Imagine a protein surface where a few greasy side chains sit among acids and arginines. A binder for such a site has to do two jobs at once: press something oily into the small greasy spots, and answer the surrounding charges with opposite ones. A side chain that suits one of these neighbors may offend another a few ångströms away.

The target here is an NYN domain-containing protein from Actinomycetota, and the sequence shown may be only one domain of it. The binder is a nanobody, a single antibody domain that reaches its target mainly through three loops, CDR1, CDR2 and CDR3. Every structure and every effect on binding described here is a computed estimate, and none has been tested in the laboratory. Residues are numbered sequentially along each chain as shown, not by an antibody scheme.

Target sequence: MPRRPARRAATPASQPPDASTQRTVLVDAENVRRSIWPNIPGDELVALSEDWAREHEVDVVVVFEREGETADEWLIREAARFSPYWLVTSDRELRELAGRGAERVIGGGSFARELLKRR

Starting nanobody sequence: QVQLQESGGGLVQAGGSLRLSCVASGRLTSEDLMVWFRQAPGKERKFVAAIIDEYTRYAESVKGRFTISRDNAKNTVHLQMNSLKPEDTAVYYCHSTDIKTLEEYWGKGTQVTVSS

Predicted structure:
């Protein structure tokens, strides 16, 4: 199997028990962090996303490029395994290629603005 | 069940072309995600190209040289490979995810060898 992109989401041990109804929110990290000026640092994006996920009682996976696989490529192949999931990206093609199985697709800029309100 | 069968691989000189086909023996529509991967000897399997409906995405290393397309009447997805380079040498796999059941299907692969 291809190696999974690095995962910077909150540790599962600090979250409620996993339930079949709990959403996983898959975040296209570069799309989100670059949607706003100044760009959100990667570590800050992870921290804000984890805080947001905790408050909304969802799981989050912030997907970065790693070792020969872009976040897009990983999402196209892997996203369906997280059903039910939400996808966060404004990339038009990625929303189709990885988001058809998503319960909801959220724009990267909208998500970035929501995260930054919580600073 | 969906079964996927790749064909069209072979030996070709650098600069040449090949056309790969992936035939599904179950239900394959334009609404199903189809992806080509490749695996070079001793390397991890890598993304090549994906298609759903009219939407496509290509790995940077193949952009402008490879074209993915779908023939729904024949339940077939193609990968047209032009301007082939020795580094394109790999086993090429087609992969599908059923958007309703989220089940994954893999073909057995077809060898592409590009000689200098």
């Amino acid at each position: 199997m291809p190696r999974r992109p690095a995962r910077r989401a909150a540790t599962p041990a600090s979250q409620p028990p996993d339930a079949s109804t709990q959403r996983t929110v898959l975040v296209d990290a570069e799309n989100v962090r670059r949607s706003i000026w100044p760009n959100i640092p990667g570590d800050e994006l992870v921290a804000l996303s984890e805080d947001w996920a905790r408050e909304h009682e969802v799981d989050v996976v912030v997907v970065f490029e790693r070792e020969g696989e872009t976040a897009d490529e990983w999402l196209i192949r892997e996203a369906a395994r997280f059903s039910p999931y939400w996808l966060v990206t404004s990339d038009r093609e990625l929303r189709e290629l990885a988001g058809r199985g998503a319960e909801r697709v959220i724009g990267g800029g909208s998500f970035a603005r929501e995260l930054l309100k919580r600073r | 069940q969906v079964q996927l069968q790749e064909s069209g691989g072979g030996l070709v000189q650098a600069g040449g072309s090949l056309r790969l086909s992936c035939v599904a023996s179950g239900r394959l529509t334009s609404e199903d995600l189809m992806v080509w991967f490749r695996q070079a000897p001793g390397k991890e399997r890598k993304f090549v190209a994906a298609i759903i409906d009219e939407y496509t995405r290509y790995a940077e290393s193949v952009k402008g040289r490879f074209t993915i397309s779908r023939d729904n009447a024949k339940n077939t997805v193609h990968l047209q490979m032009n301007s082939l380079k020795p580094e394109d040498t790999a086993v090429y796999y087609c992969h599908s995810t059923d958007i309703k059941t989220l089940e994954e299907y893999w073909g057995k692969g077809t060898q592409v060898t590009v000689s200098s």

In the starting model, the target's greasy spots are I76, A80 and L97, with acids D72, E73, D91, E93 and E96 and arginines R77, R81 and R100 close by. The nanobody's L33 (CDR1) and framework F47 lie against I76, and F47 also meets E73. Framework F37 covers R77. In CDR2, I52 nestles among E96, L97 and R100, Y55 rests on E96, D53 forms a salt bridge with R100, and R57 pairs with D72, D91 and E93 while also touching I76. In CDR3, L102 sits on A80 and E104 pairs with R81. This design is the first incumbent, and each variant is compared with the incumbent of its moment.

What does a positive charge do at CDR2 position 55, where the incumbent's tyrosine rests on the target's acidic E96? The change is Y55R. Predicted affinity is far lower, and the incumbent stays. The model finds no trustworthy placement for the variant, so there are no new contacts to read. Arginine could in principle attract E96, but it lacks tyrosine's aromatic ring, which may be what counts here.

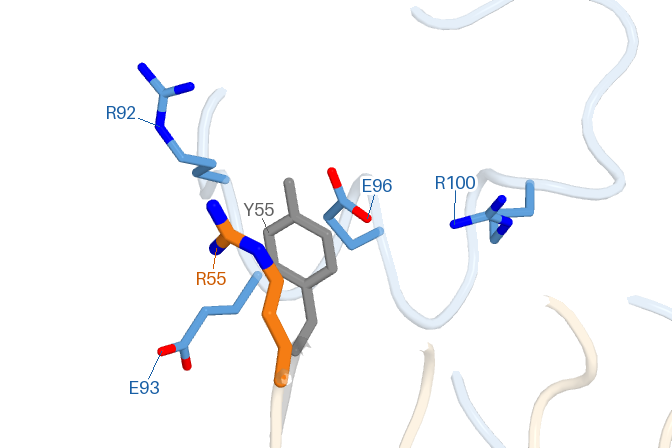
Close-up of Y55R, with the old side chain in gray, the new one in orange and target residues R92, E93, E96 and R100 in blue. Throughout, dashed lines are the polar contacts of just the one model drawn; only those that persist from model to model count as bonds in the text.

What if the greasy residue at CDR2 position 52 becomes aromatic? I52 touches E96, L97 and R100 on the target, and the change is I52F. The variant scores far below the incumbent, which is kept. Again the model cannot settle on a reliable pose. Phenylalanine is just as oily but larger, so a likely reason is that the space around I52 is too tight for a ring.

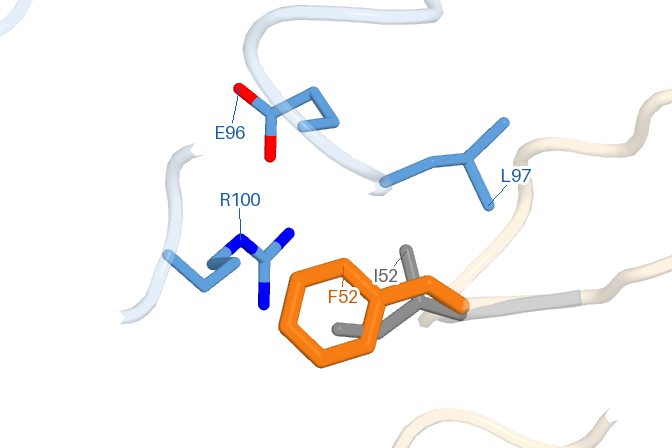
Close-up of I52F, laid onto the earlier design's pose, with target residues E96, L97 and R100.

How does the far side of the interface respond to a large aromatic side chain? In CDR3, L102 sits on the target's small A80, and the change is L102W. Computed binding goes down, though not as steeply as in the previous two variants, and the incumbent remains. Tryptophan actually reaches more of the target: A80, S83, Y85 and G101, with a hydrogen bond to S83. More contact is evidently not enough, and the side chain's bulk may carry a cost that the contacts do not show.

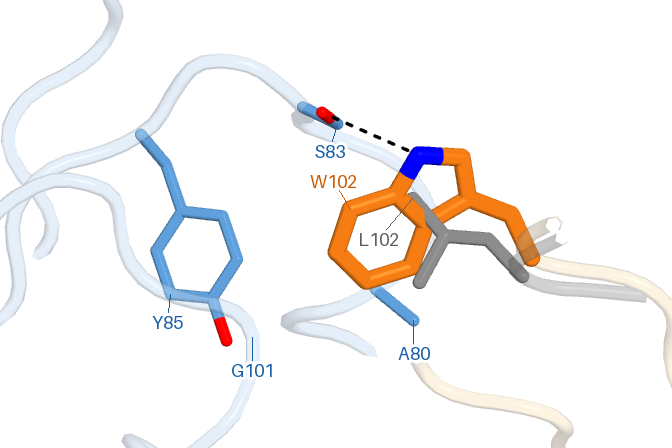
Close-up of L102W, with target residues A80, S83, Y85 and G101.

And in CDR1, where L33 lies against the target's I76, what does a ring do? The change is L33F. The modelled interaction gets much weaker, so leucine stays. No dependable pose emerges. Both residues are greasy, which points to size rather than polarity: phenylalanine is probably too big for this spot.

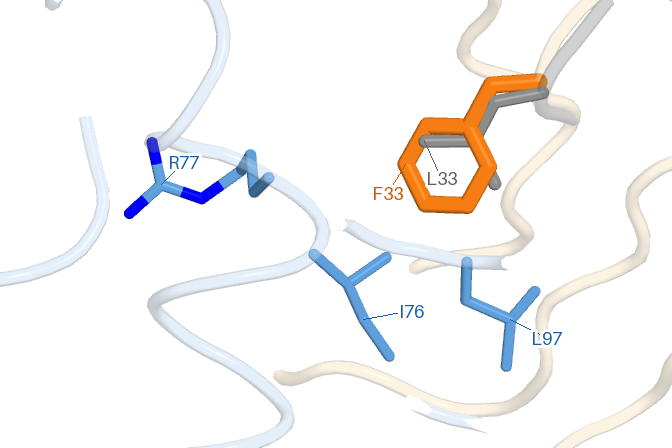
Close-up of L33F, laid onto the earlier design's pose, with target residues I76, R77 and L97.

Back at position 55, what if tyrosine gives way to a side chain that is polar but uncharged? Y55 still rests on E96, and the change is Y55Q. Predicted binding is far weaker, and the incumbent holds its place. The variant has no pose worth trusting. Glutamine can hydrogen-bond but, like arginine, has no aromatic ring, so the same inference covers both.

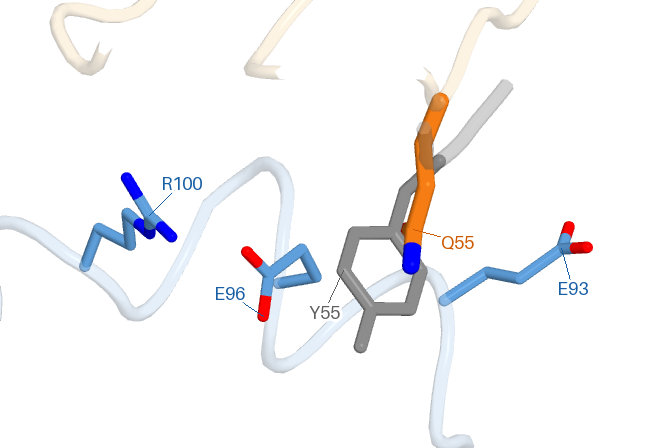
Close-up of Y55Q, with target residues E93, E96 and R100.

What happens when a charged CDR1 side chain is removed altogether? E31 only grazes the target's R100, and the change is E31G. Predicted affinity is higher, and this variant becomes the new incumbent, so G31 is carried forward. The new glycine makes the same faint contact with R100. Taking an acid away from an arginine would normally be expected to hurt, and the contacts do not explain why it helps here.

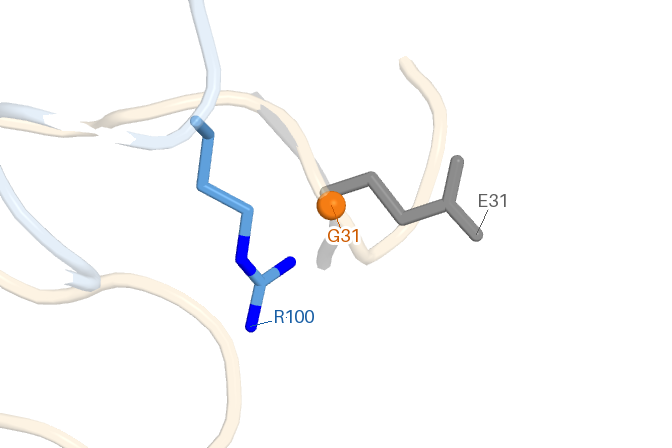
Close-up of E31G, with target residue R100.

Does R100 welcome an acid from CDR3 instead? In the incumbent, I99 lies against R100, and the change is I99D. The variant scores far below the incumbent, and isoleucine stays. The model offers no reliable pose. Opposite charges might suggest a good match, but aspartate is smaller and strongly polar, so it probably cannot replace isoleucine's greasy contact.

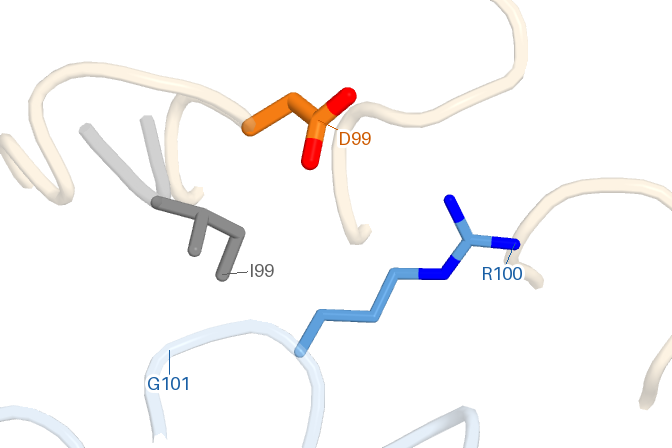
Close-up of I99D, with target residues R100 and G101.

Now that G31 is in place, does position 52 respond differently to a ring? I52 still touches E96, L97 and R100, and the change is again I52F. Computed binding goes down sharply, and the incumbent is unchanged. As before, no trustworthy pose appears. The new CDR1 residue has not made phenylalanine acceptable, which fits the idea that its size is the trouble.

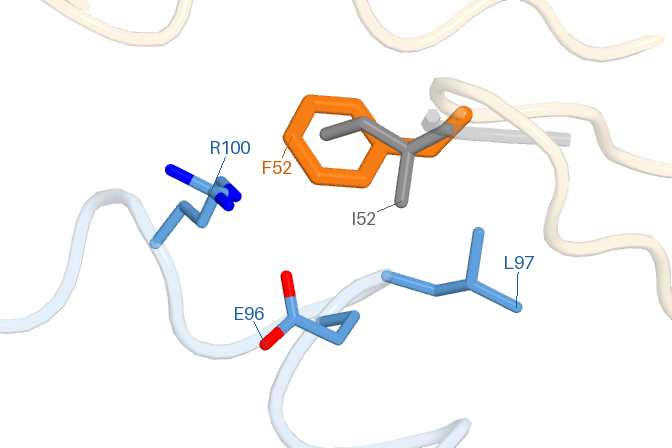
Close-up of I52F in the G31 background, with target residues E96, L97 and R100.

What if the leucine on A80 is exchanged for a polar side chain of moderate size? The change is L102Q, in CDR3. Predicted binding is stronger, and the variant becomes the incumbent, now carrying both G31 and Q102. Glutamine keeps the contact with A80, adds one with S83 and forms a hydrogen bond to S83. That polar match is a plausible source of the gain, made without tryptophan's bulk.

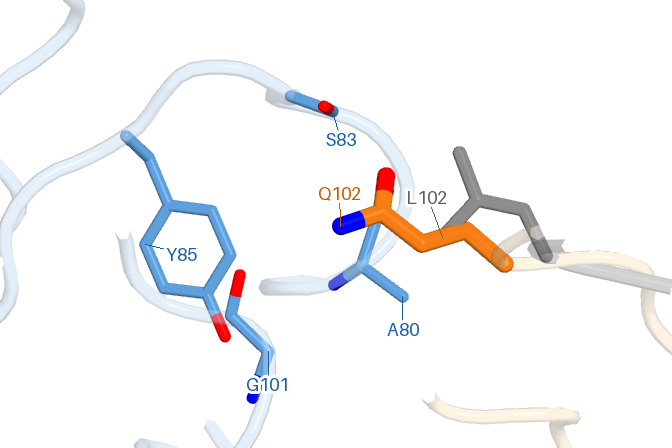
Close-up of L102Q, with target residues A80, S83, Y85 and G101.

Does it matter whether CDR3 position 97 is polar or greasy? T97 only brushes against the target's A80, and the change is T97V. Predicted affinity is essentially level with the incumbent's, so threonine is kept. Valine makes the same light contact. The two side chains are close in size, and with so little contact at stake, a small effect is unsurprising.

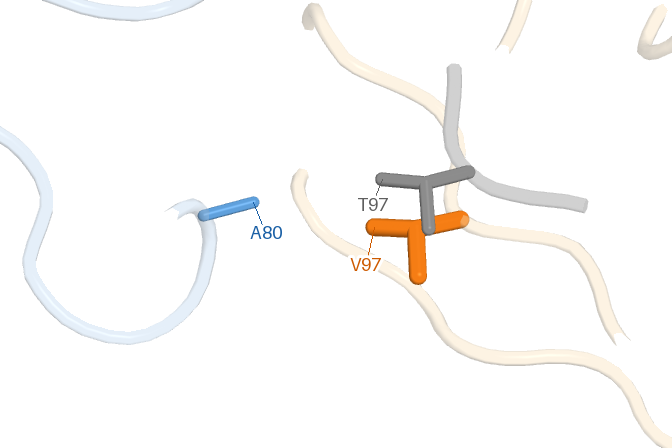
Close-up of T97V, with target residue A80.

Can a residue that makes no steady contact with the target still matter? D98, in CDR3, is such a residue, and the change is D98I. The variant scores above the incumbent and replaces it, so I98 joins G31 and Q102. Isoleucine has no steady target contact either. The swap trades a negative charge for a greasy side chain, but nothing in the contacts says how that strengthens the prediction.

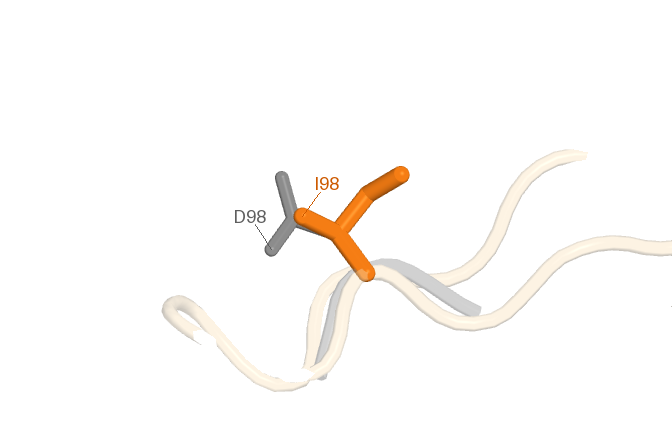
Close-up of D98I, with no target residue near enough to be drawn.

With Q102 touching A80 and hydrogen-bonded to S83, what does a flexible, greasy side chain do in its place? The change is Q102M. The modelled interaction is about as strong as before, and the incumbent stays. Methionine touches A80, S83 and G101 but gives up the hydrogen bond, while I99 gains a contact with G101 and E104 one with A80. The added greasy contact may roughly balance the lost polar one.

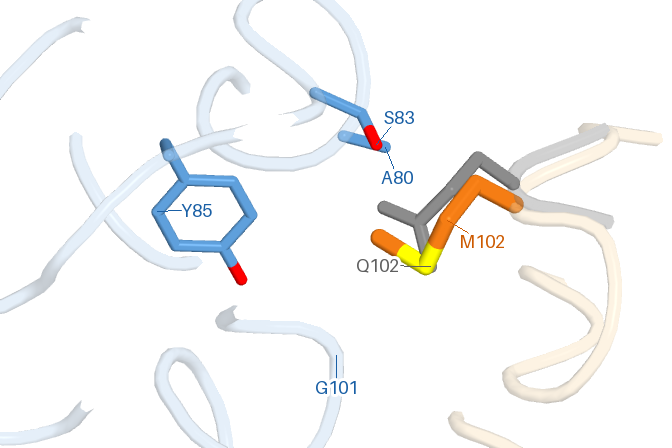
Close-up of Q102M, with target residues A80, S83, Y85 and G101.

What about a short polar side chain at position 55, where Y55 rests on E96? The change is Y55N. Predicted affinity drops a long way, and tyrosine remains. This time the model does give a pose: N55 still touches E96, and R57 picks up a contact with L97. Keeping the same neighbor does not rescue the variant, which again fits a need for tyrosine's larger aromatic surface.

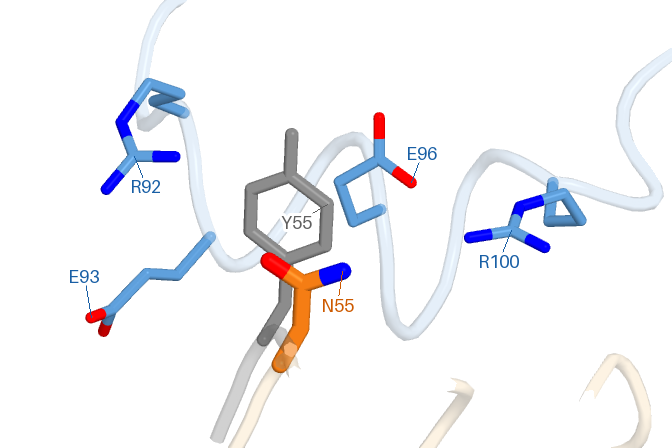
Close-up of Y55N, with target residues R92, E93, E96 and R100.

Position 102 began as leucine, so what does putting it back do now that G31 and I98 are present? The change is Q102L, and the residue it removes touches A80 and hydrogen-bonds to S83. Computed binding barely moves, and the incumbent is kept. Leucine returns to A80 alone, without the hydrogen bond. Glutamine's earlier advantage is therefore not evident in this background, and the contacts do not show why.

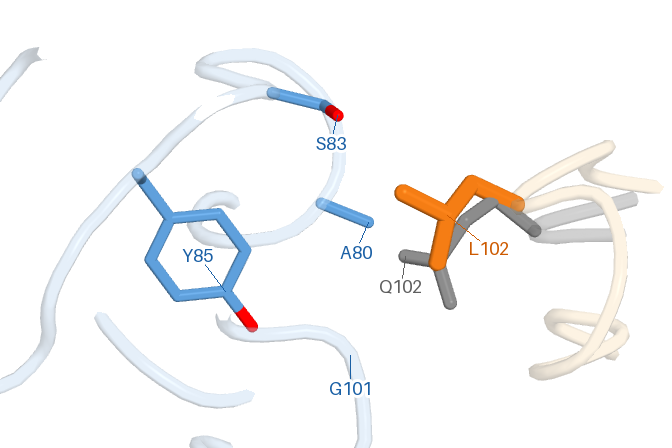
Close-up of Q102L, with target residues A80, S83, Y85 and G101.

How much does the exact shape of a greasy side chain matter at position 99? I99 lies against R100, and the change is I99L, which keeps the same atoms but branches them differently. The variant scores below the incumbent, so isoleucine stays. L99 still touches R100. Since size and greasiness are nearly unchanged, shape is the likeliest difference.

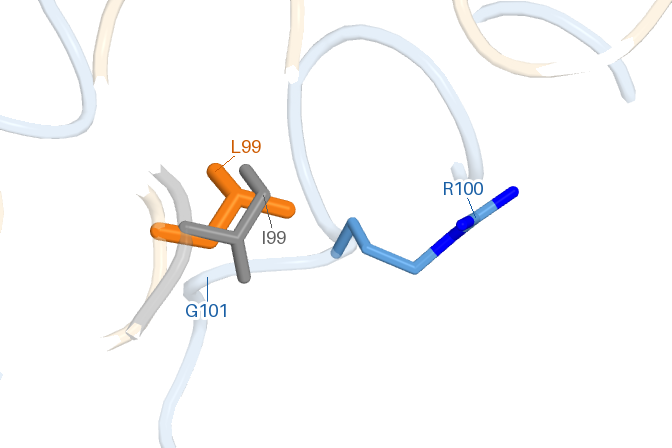
Close-up of I99L, with target residues R100 and G101.

Would a slimmer, more flexible greasy residue suit position 52? I52 meets E96, L97 and R100, and the change is I52M. Predicted binding is weaker, and the incumbent stands. M52 keeps L97 and R100 but loses E96. Elsewhere, the backbone of G31 gains a hydrogen bond to R100 and Y55 gains a contact with L97, yet these do not make up the difference. Isoleucine's compact, branched shape seems to suit this spot better.

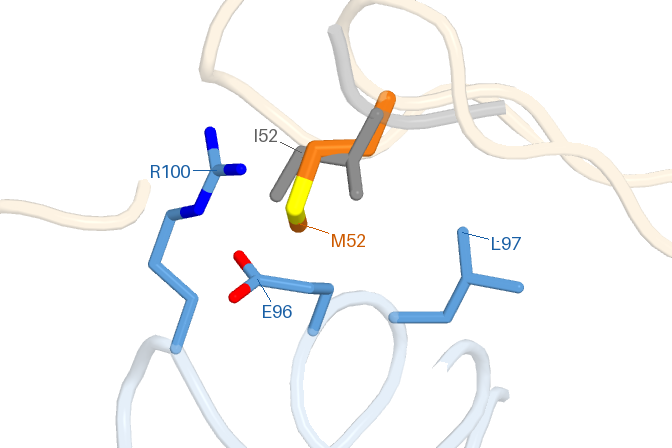
Close-up of I52M, with target residues E96, L97 and R100.

If position 55 turns greasy rather than polar, what follows? Y55 rests on E96, and the change is Y55L. Predicted affinity is far lower, and tyrosine is retained. Yet L55 touches E93, E96 and L97, the G31 backbone hydrogen-bonds to R100, E44 pairs with the target's R66, and R57 reaches L97 while letting go of I76. The longer contact list does not help, and leucine, too, lacks the aromatic ring.

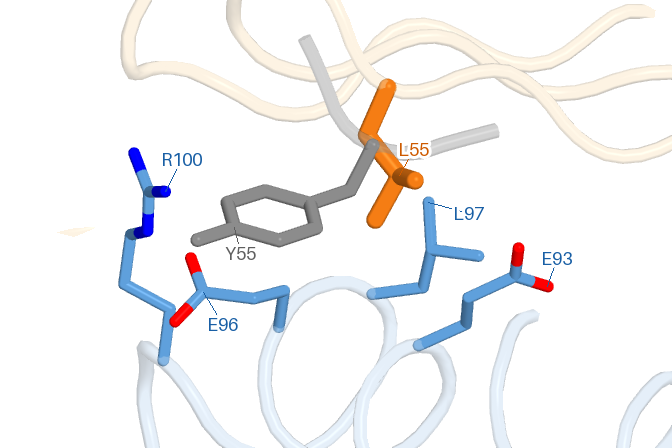
Close-up of Y55L, with target residues E93, E96, L97 and R100.

Finally, what does a long side chain do at CDR2 position 50, where small A50 just skims the target's I76 and L97? The change is A50M. The modelled interaction gets far weaker, and alanine stays. No dependable pose results. Methionine is much larger than alanine, so crowding is the probable cause.

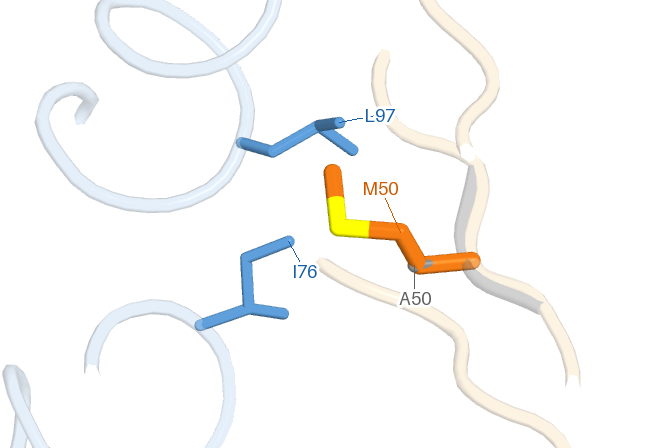
Close-up of A50M, laid onto the earlier design's pose, with target residues I76 and L97.

The overall best is therefore the incumbent that carries E31G/D98I/L102Q, and its predicted affinity is far higher than the starting design's.

Final nanobody sequence: QVQLQESGGGLVQAGGSLRLSCVASGRLTSGDLMVWFRQAPGKERKFVAAIIDEYTRYAESVKGRFTISRDNAKNTVHLQMNSLKPEDTAVYYCHSTIIKTQEEYWGKGTQVTVSS

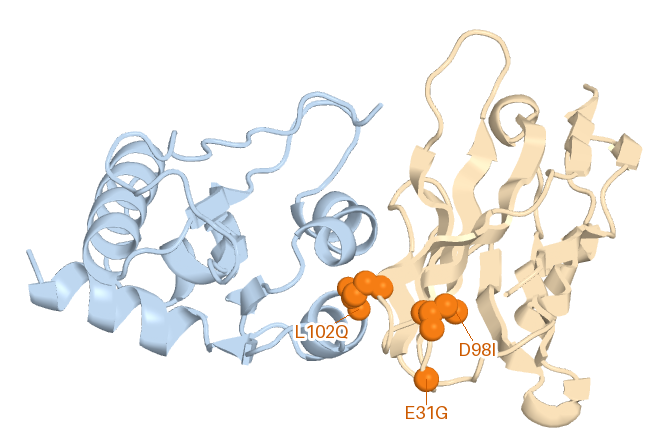
The whole final complex, with the target in pale blue, the binder in pale orange and the side chains that differ from the start as orange spheres.

What, then, does this target want from a binder? The predictions favor compact greasy side chains around I76, L97 and R100. Isoleucine is preferred at 52 over phenylalanine and methionine, and at 99 over leucine and aspartate. Leucine at 33 and alanine at 50 each outscore the one larger residue tried there. Position 55 calls for tyrosine: arginine, glutamine, asparagine and leucine all fall far short, even when contact with E96 survives, and the aromatic ring is the simplest common explanation.

Position 102, beside A80 and S83, is more forgiving. Glutamine, methionine and leucine are nearly equal in the final background, while tryptophan looks too bulky in the starting one. Position 97 tolerates threonine or valine. Glycine at 31 and isoleucine at 98 each raise the prediction when introduced, for reasons the contacts leave open, so they are better treated as observations than as rules.

Around this core, the final model answers charge with charge: D53 pairs with R100, R57 with D72 and D91, E104 with R81, and E44 with the target's R3. K46 sits near R3 with the same charge, a possible blemish. F37 and F47 cover R77, E73 and I76. None of these residues is varied here, so their importance is inferred from the model alone. The main things to avoid are extra bulk in the tight spots, an acid in place of I99, and the assumption that more contacts mean stronger predicted binding.